Designing a minibinder against a PadR-like regulator

The target was a putative PadR-like family transcriptional regulator from Actinomycetes, possibly a single domain of it: MPKAMREPTFWILTALAGGTQHGYGVIQQVSHLTGGQVTLLAGTLYAALDRLAVEGLVEIDREEVVDGRTRRYYRLSSGGRAALTDETERLQRNAKTARQQLYGPSTAPAREGLNPA

The starting design was a 93-residue minibinder: GIEVLIGEDDARIVFDVVDDDGNIKPFVVELVRVGEDLVYVMFEFKEDEDQPPESVYVRSEEELRDAIEKISKKLKIKISDEAVDKILEIYNQ

In silico complex, binder last:
């Protein structure tokens, strides 16, 4: 069974699904998308990008040198897009199940199992 | 001084270094636990955060000491004994 995607990985891939970004841009976008609830240290981001590249989920799009400074841009690969799509579907199923328990009909007998949906 | 931010699996350490020209610059070292015995170490000048940082994976305190020495030479900076001691202290936590 595939493991649930770790939350920082989910947000990094989500940020890159919105477009190619350099490292600072990814950190900034993750903070923006989460309302500040996820704030990545640069080292944590770069370690994650290394791992995601090895796993084939993220690619280097290009490098630019401006005024002697290198900027490296990252993009979501087709494998990364598929992985993010799969995780999004998993989260949607989980949310639907939770809503059914929170707001569903109370007239039905409680089911035994912990995963009714 | 030395500023330290400790997270669950990572830490950020910021301190001043002196370059070959005598300029004082804020420098950042981050330690990121990426495996049971494996730590990702990031080195950068604070002013250069938009560039890919220098980095290395280390498996021991001795490897971390070697990495600090190599980065000091590569970047032409002097890292104080106090800063080295703090980095190693946090690594061993």
């Amino acid at each position: 069974m595939p493991k649930a995607m770790r939350e920082p990985t989910f947000w990094i891939l989500t940020a890159l699904a919105g477009g190619t970004q350099h490292g600072y841009g990814v950190i900034q976008q993750v903070s923006h998308l989460t309302g500040g609830q996820v704030t990545l240290l640069a080292g944590t981001l770069y370690a994650a990008l290394d791992r995601l590249a090895v796993e084939g989920l993220v690619e280097i799009d290009r490098e630019e040198v401006v005024d002697g400074r290198t900027r490296r841009y990252y993009r979501l690969s087709s494998g990364g897009r598929a992985a993010l799509t799969d995780e999004t579907e998993r989260l949607q199923r989980n949310a639907k199940t939770a809503r059914q328990q929170l707001y569903g009909p109370s007239t039905a007998p409680a089911r035994e199992g912990l995963n009714p949906a | 001084g030395i500023e330290v931010l400790i997270g669950e699996d990572d830490a950020r350490i910021v301190f001043d270094v002196v370059d070959d020209d005598g300029n004082i610059k804020p420098f950042v070292v981050e330690l990121v636990r990426v495996g049971e015995d494996l730590v990702y170490v990031m080195f950068e000048f604070k002013e250069d955060e938009d560039q890919p940082p220098e980095s290395v994976y280390v498996r021991s305190e001795e490897e971390l000491r070697d990495a600090i020495e190599k980065i000091s030479k590569k970047l032409k900076i002097k890292i104080s004994d106090e800063a080295v001691d703090k980095i190693l202290e946090i690594y061993n936590q």

The site had a helical part, including target Tyr24 and most of the stretch from Ala42 to Asp50, with Leu41 in the adjoining loop, and a strand part running from Arg69 to Arg72. The binder laid its own strands over Leu41 and the helix after it, while its loop from Glu47 to Pro53 reached the target strand and Tyr24. All structures and binding outcomes described here came from computation, not from experiment. Each mutant was built on the current lead and compared with it.

(1) Arg12Glu reversed the charge of a residue on the binder's second strand that had rested against target Leu41. The change was predicted to be severely damaging, and no reliable complex emerged. Arginine's long aliphatic stem may have covered the leucine in a way that a shorter, acidic side chain could not.

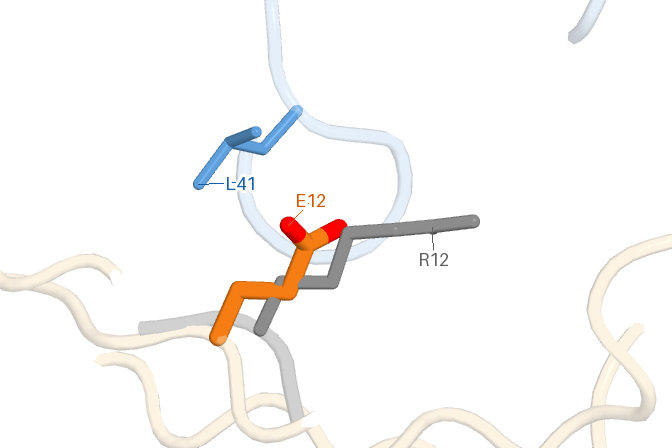
Arg12Glu near target Leu41, with the old side chain in gray, the new one in orange and target residues in blue. These views use one predicted model apiece and draw its polar contacts as dashes; the description keeps to bonds found in a majority of the models.

(2) Met42Asn and Glu49Gly were made together. Binder Met42, on the fourth strand, had packed against target Ala42 and Gly43, and Glu49, in the loop, against target Tyr24. The calculation strongly disfavored the pair and could not place the binder with confidence. Lost nonpolar cover on the helix and a floppier loop were both plausible causes, but this mutant could not separate them.

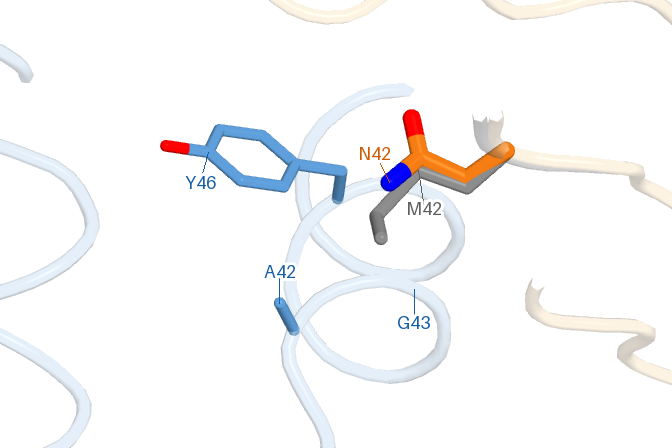
Met42Asn, overlaid on the earlier design's pose, with target Ala42, Gly43 and Tyr46.

(3) Glu30Ile replaced a residue on the binder's third strand that had touched target Gly43 and hydrogen-bonded to the backbone of Ala42 and Gly43. The modelled interaction got much weaker, leaving no dependable pose. Backbone NH groups in the first turn of a helix lack partners within it, and a carboxylate can cap them. Isoleucine cannot, which probably explained the loss.

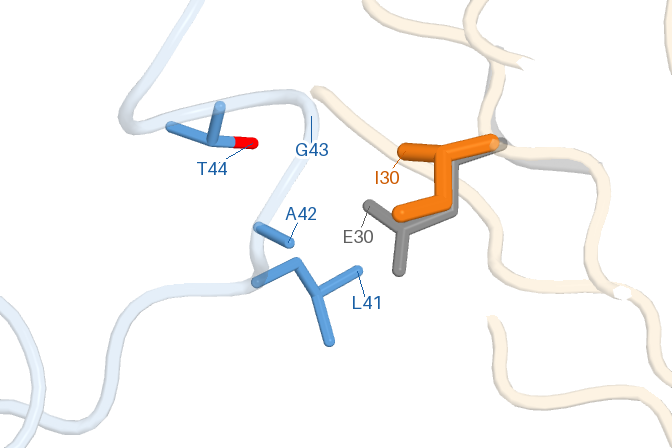
Glu30Ile, overlaid on the earlier design's pose, with target Leu41 through Thr44.

(4) Ala11Trp put a large ring on the binder's second strand, where alanine had only grazed target Leu41. It was predicted to be highly damaging, and the binding mode became uncertain. Contacts with the target did not explain this. Since side chains alternate sides along a strand, the tryptophan may have crowded the binder's own core.

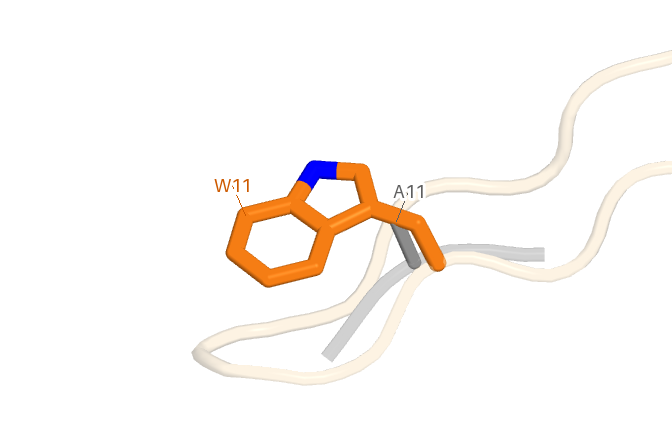
Ala11Trp, with no target residue close enough to be drawn.

(5) Pro52Thr altered the binder loop where proline had leaned on target Thr70 and Arg72. The change was predicted to be advantageous. Thr52 formed a main-chain hydrogen bond with Thr70, bonded to the backbone of Arg72 and kept packing on that residue. Binder Asp50 added a backbone hydrogen bond and packing with target Arg71, while binder Glu47 and Gln51 lost their hydrogen bonds to the target strand. Proline has no backbone NH, so replacing it probably let the loop pair with the strand's edge. This mutant became the current lead.

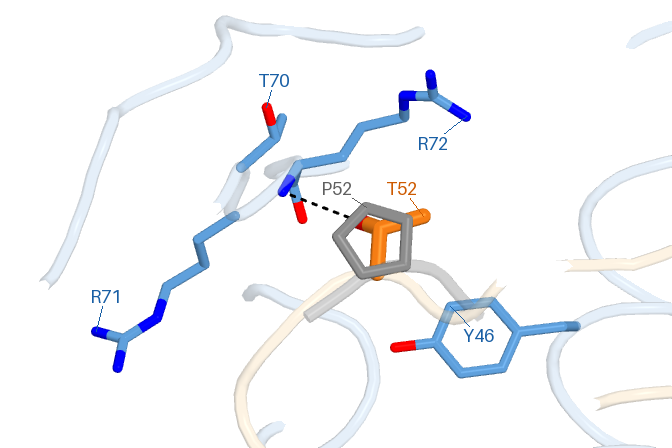
Pro52Thr with target Tyr46, Thr70, Arg71 and Arg72.

(6) Tyr40Thr was combined with Asp50Val. Binder Tyr40, on the fourth strand, had lain across target Gly43, Tyr46 and Ala47, and binder Asp50 had held target Arg71 through a salt bridge, a backbone hydrogen bond and packing. The modelled interaction became far weaker, and no convincing complex was found. The pair removed both an aromatic surface and a complementary charge, and either could have been responsible.

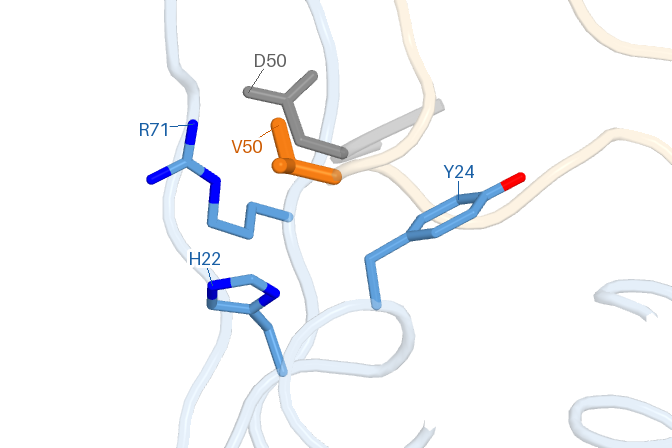
Asp50Val on the binder, with target His22, Tyr24 and Arg71.

(7) Tyr40Asn changed only the binder ring that had covered target Gly43, Tyr46 and Ala47. It was heavily disfavored by the calculation, which gave no trustworthy pose. Glycine and alanine leave a shallow, open patch on a helix, and a small polar amide was probably unable to fill it.

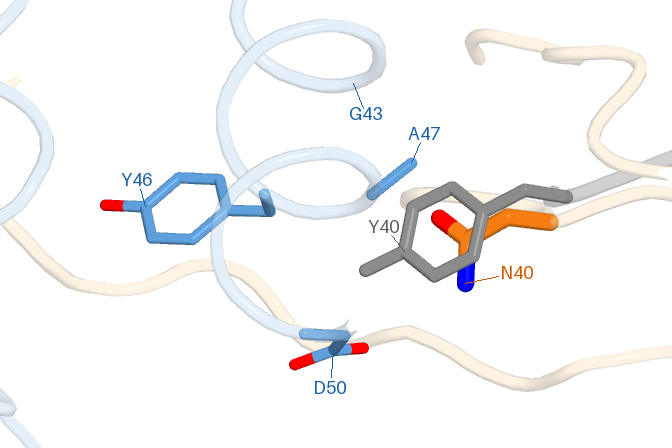
Tyr40Asn with target Gly43, Tyr46, Ala47 and Asp50.

(8) Glu49Asp shortened a binder loop residue that, in the current lead, both packed on target Tyr24 and hydrogen-bonded to it. The modelled interaction got weaker. Asp49 still touched the tyrosine, but the hydrogen bond was gone. As the charge was unchanged, the likely issue was reach, aspartate being one methylene shorter.

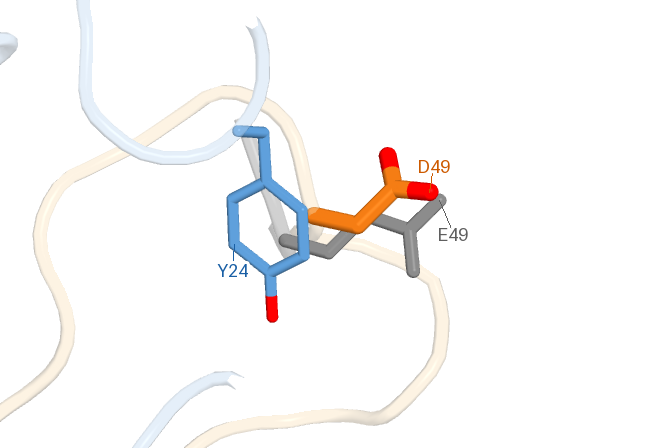
Glu49Asp beside target Tyr24.

(9) Leu5Met and Val32Thr came as a pair. Leu5, on the binder's first strand, had scarcely met target Leu41, and Val32, on the third, had packed against target Gly43 and Thr44. The pair was predicted to be tolerated, with no clear gain, and the current lead was kept. Met5 remained peripheral. Thr32 hydrogen-bonded to the side chain and backbone of Thr44 and packed on it, but no longer on Gly43. Binder Glu30 picked up target Leu41, and binder Asp50 stopped packing on Arg71. Threonine has nearly the shape of valine, and the gains and losses may have cancelled.

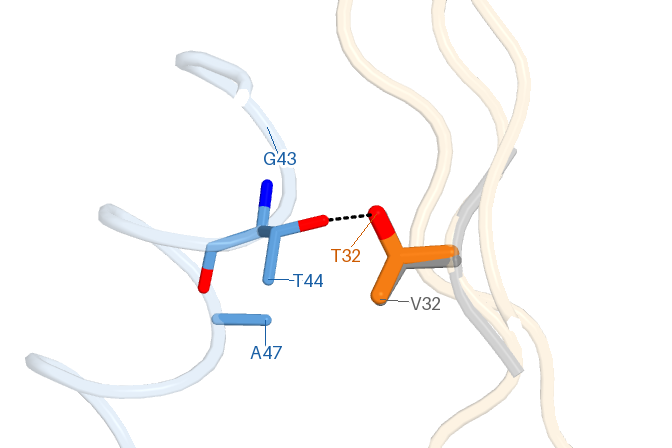
Val32Thr with target Gly43, Thr44 and Ala47.

(10) Glu30Phe put an aromatic ring in place of the binder carboxylate that had bonded to the backbone of target Ala42 and Gly43. The calculation disfavored it by a wide margin. Phe30 packed on both residues without hydrogen bonding, and binder Met42 gained contact with target Tyr46. However, binder Asp10 and Arg12 lost their packing on Leu41, and Tyr40 came off Gly43. As with isoleucine, the helix probably lost its cap, and the ring's bulk may also have displaced its neighbors.

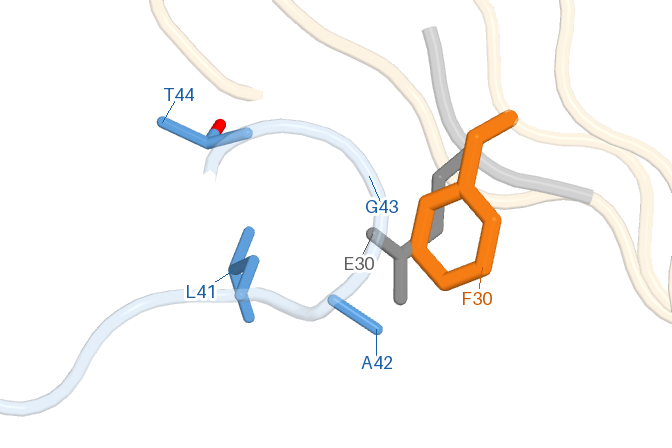
Glu30Phe with target Leu41, Ala42, Gly43 and Thr44.

(11) Glu30Val and Tyr40Asp replaced the binder's hydrogen-bond partner for target Ala42 and Gly43, along with its ring over Gly43, Tyr46 and Ala47. Together they were predicted to be very damaging, and the binder had no well-defined placement. This agreed with the single changes at both positions, although the share due to each was unknown.

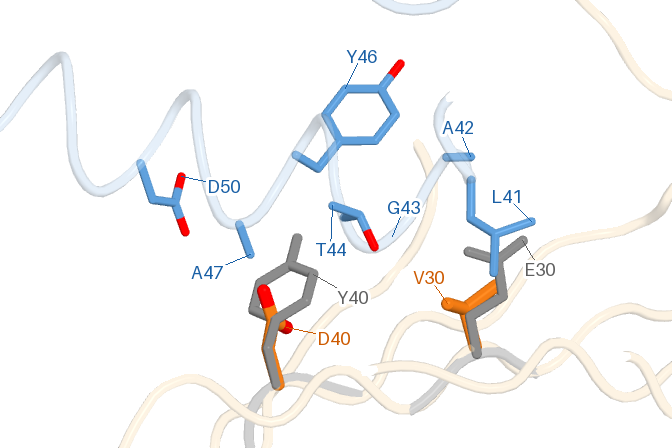
Tyr40Asp and Glu30Val, overlaid on the earlier design's pose, with target Leu41 through Thr44, Tyr46, Ala47 and Asp50.

(12) Glu30Leu and Asp50Ser removed two binder acids, the first bonded to the backbone of target Ala42 and Gly43, the second salt-bridged to target Arg71. The modelled interaction weakened sharply, with no credible pose. Leucine cannot cap a helix, which may have been enough, so the effect of losing binder Asp50 stayed unresolved.

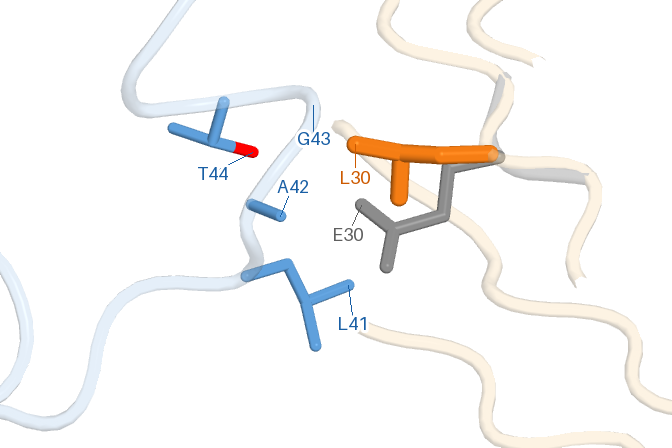
Glu30Leu, overlaid on the earlier design's pose, with target Leu41 through Thr44.

(13) Phe45Leu trimmed a residue on the binder's fourth strand that had only brushed target Arg69. The change was predicted to be tolerated, leaving the current lead in place. Leu45 was just as marginal to the interface, and binder Asp50 lost its packing on Arg71 at no evident cost. A smaller hydrophobic side chain apparently served as well as the ring.

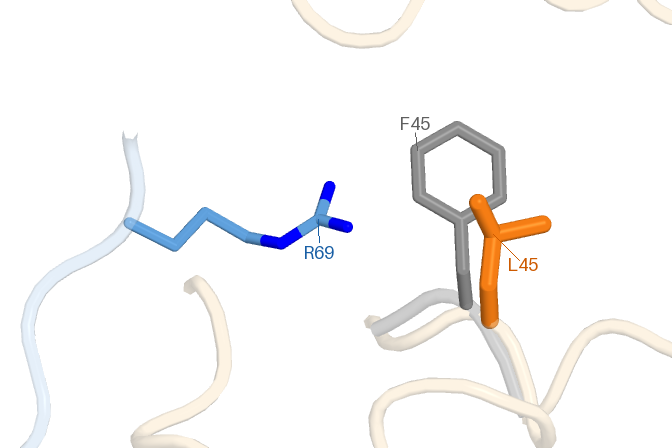
Phe45Leu near target Arg69.

(14) Glu49Pro put a rigid residue in the binder loop where glutamate had packed on and hydrogen-bonded to target Tyr24. It was disfavored by the calculation. Pro49 kept the packing alone, while binder Asp50 gained contact with target His22 and binder Gln51 bonded to the backbone of target Val66. Aspartate and proline had both lost the hydrogen bond to Tyr24, which suggested that it mattered.

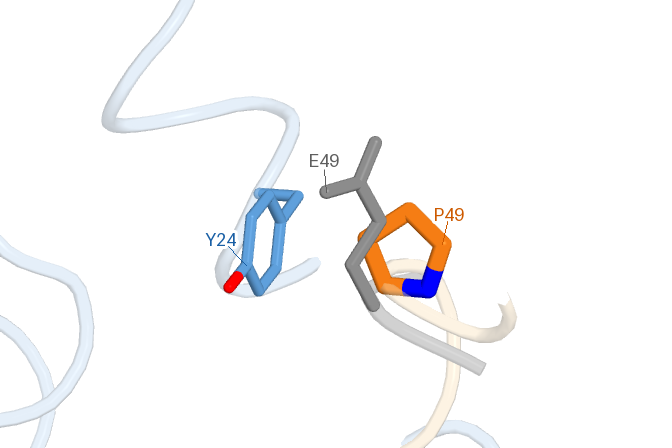
Glu49Pro beside target Tyr24.

(15) Tyr40Leu set a branched aliphatic side chain where the binder's tyrosine had spanned target Gly43, Tyr46 and Ala47. The predicted damage was large, and the complex could not be modelled confidently. Hydrophobicity alone therefore seemed insufficient, perhaps because leucine lacks the reach and flat face of the ring.

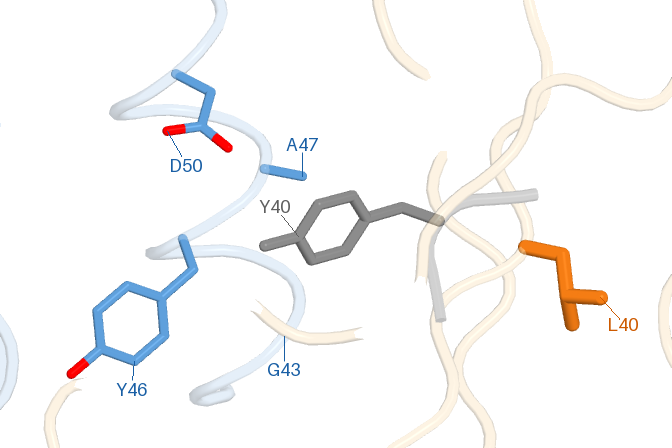
Tyr40Leu with target Gly43, Tyr46, Ala47 and Asp50.

(16) Phe45Asp introduced a charge at the binder position that had made only glancing contact with target Arg69. The modelled interaction got weaker. Asp45 formed no salt bridge and stayed at the fringe, while binder Glu30 gained packing on target Ala42 and Gln51 bonded to the Val66 backbone. These contacts did not account for the result. Given that leucine was tolerated, the position may have needed a hydrophobic residue to support the binder's own fold.

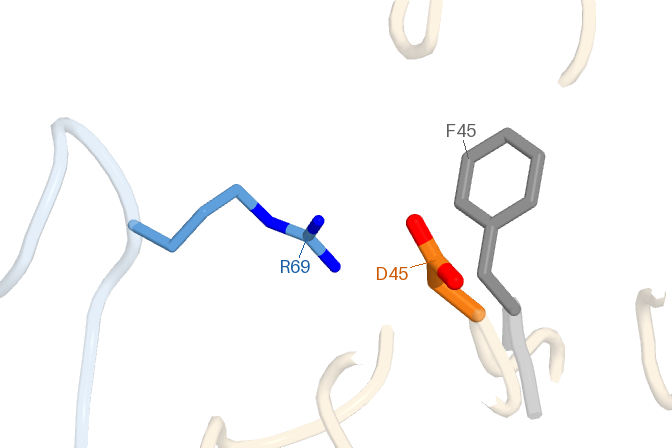
Phe45Asp near target Arg69.

(17) Gln51Tyr enlarged a binder loop residue that had packed against target Arg69. The calculation favored it. Tyr51 extended along Arg69, Thr70 and Arg71, although binder Asp50 gave up its packing on Arg71. An aromatic ring lies well against the long side chains of arginines, and the broader contact was the likely source of the gain. This mutant took over as the current lead, carrying Thr52 with it.

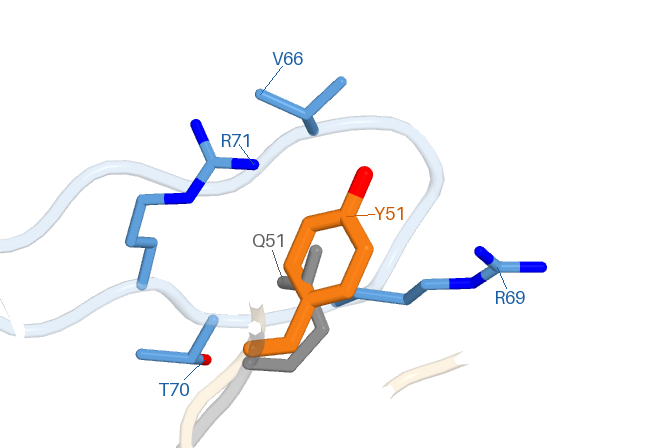
Gln51Tyr with target Val66, Arg69, Thr70 and Arg71.

(18) Tyr40Trp offered a larger ring in place of the binder tyrosine on target Gly43, Tyr46 and Ala47. It was predicted to be damaging, though less so than the smaller replacements had been. Trp40 kept Tyr46 and Ala47 and reached target Asp50, but left Gly43. Binder Glu44 gained a hydrogen bond to target Tyr24, and binder Asp50 lost its salt bridge to Arg71. An aromatic ring seemed to preserve the pose, with tyrosine the closer fit.

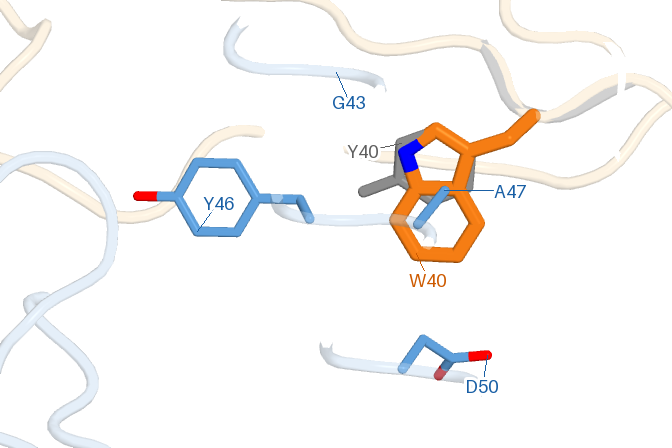
Tyr40Trp with target Gly43, Tyr46, Ala47 and Asp50.

(19) Glu30Asp and Thr52Tyr were introduced together. Binder Glu30 had touched target Gly43 and bonded to the backbone of Ala42 and Gly43, while Thr52 had packed on target Thr70 and Arg72 and bonded to their backbones. The modelled interaction got stronger. Asp30 bonded to the Gly43 backbone, though no longer to Ala42, and packed on Leu41 and Gly43. Tyr52 kept the main-chain pairing with Thr70, hydrogen-bonded to Arg72, and packed on both as well as on target Tyr46. Binder Asp50 lost its backbone bond to Arg71. A retained acidic cap and a ring bridging helix and strand could explain the gain, but neither change was tested alone. Both were carried forward.

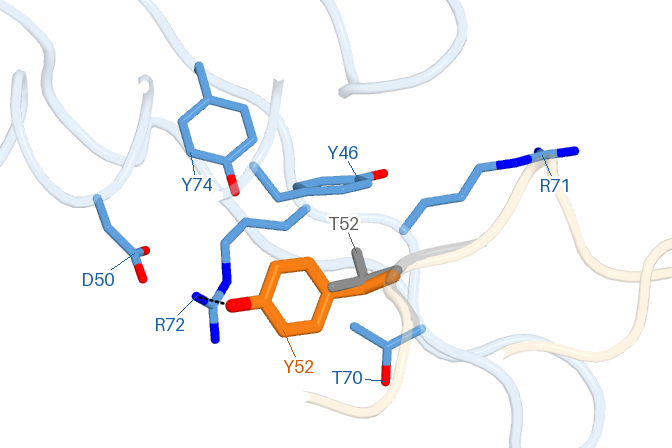
Thr52Tyr with target Tyr46, Asp50, Thr70, Arg71, Arg72 and Tyr74.

Mutant 19 was the best design overall. It differed from the start by Glu30Asp, Gln51Tyr and Pro52Tyr, and it had a confidently modelled interface and much stronger predicted binding.

Its sequence was: GIEVLIGEDDARIVFDVVDDDGNIKPFVVDLVRVGEDLVYVMFEFKEDEDYYPESVYVRSEEELRDAIEKISKKLKIKISDEAVDKILEIYNQ

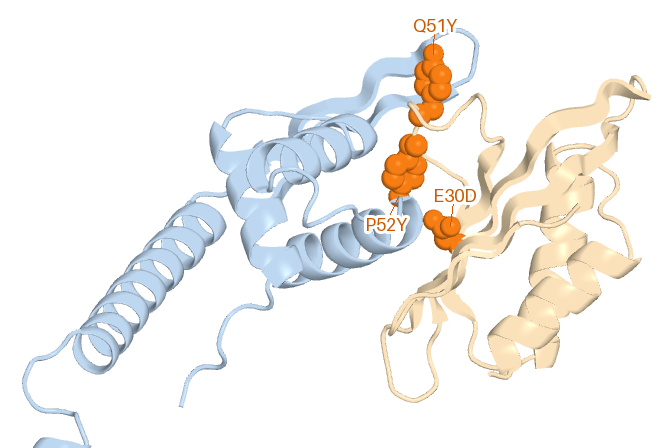
The whole final complex, with the target in pale blue, the binder in pale orange and the side chains that differ from the start as orange spheres.

On the target helix, the predictions favored an acid at binder position 30 to hydrogen-bond with the backbone around Gly43, and tyrosine at 40 to cover Gly43, Tyr46 and Ala47. They favored keeping Arg12 against target Leu41 and accepted valine or threonine at 32. Binder Met42 also packed on this helix, but was never changed alone.

In the binder loop, the predictions favored glutamate at 49 to reach target Tyr24, tyrosine at 51 along Arg69 to Arg71, and a residue at 52 whose backbone could pair with Thr70, which was tyrosine in the best design. Binder Asp48 and Asp50 supplied salt bridges to target Arg69 and Arg71, although their individual worth was not established.

The calculations argued against hydrophobic residues at binder position 30, smaller residues or tryptophan at 40, glutamate at 12, aspartate or proline at 49, and proline at 52. They also disfavored tryptophan at 11 and aspartate at 45, positions that hardly met the target and may have mattered through the binder's own fold.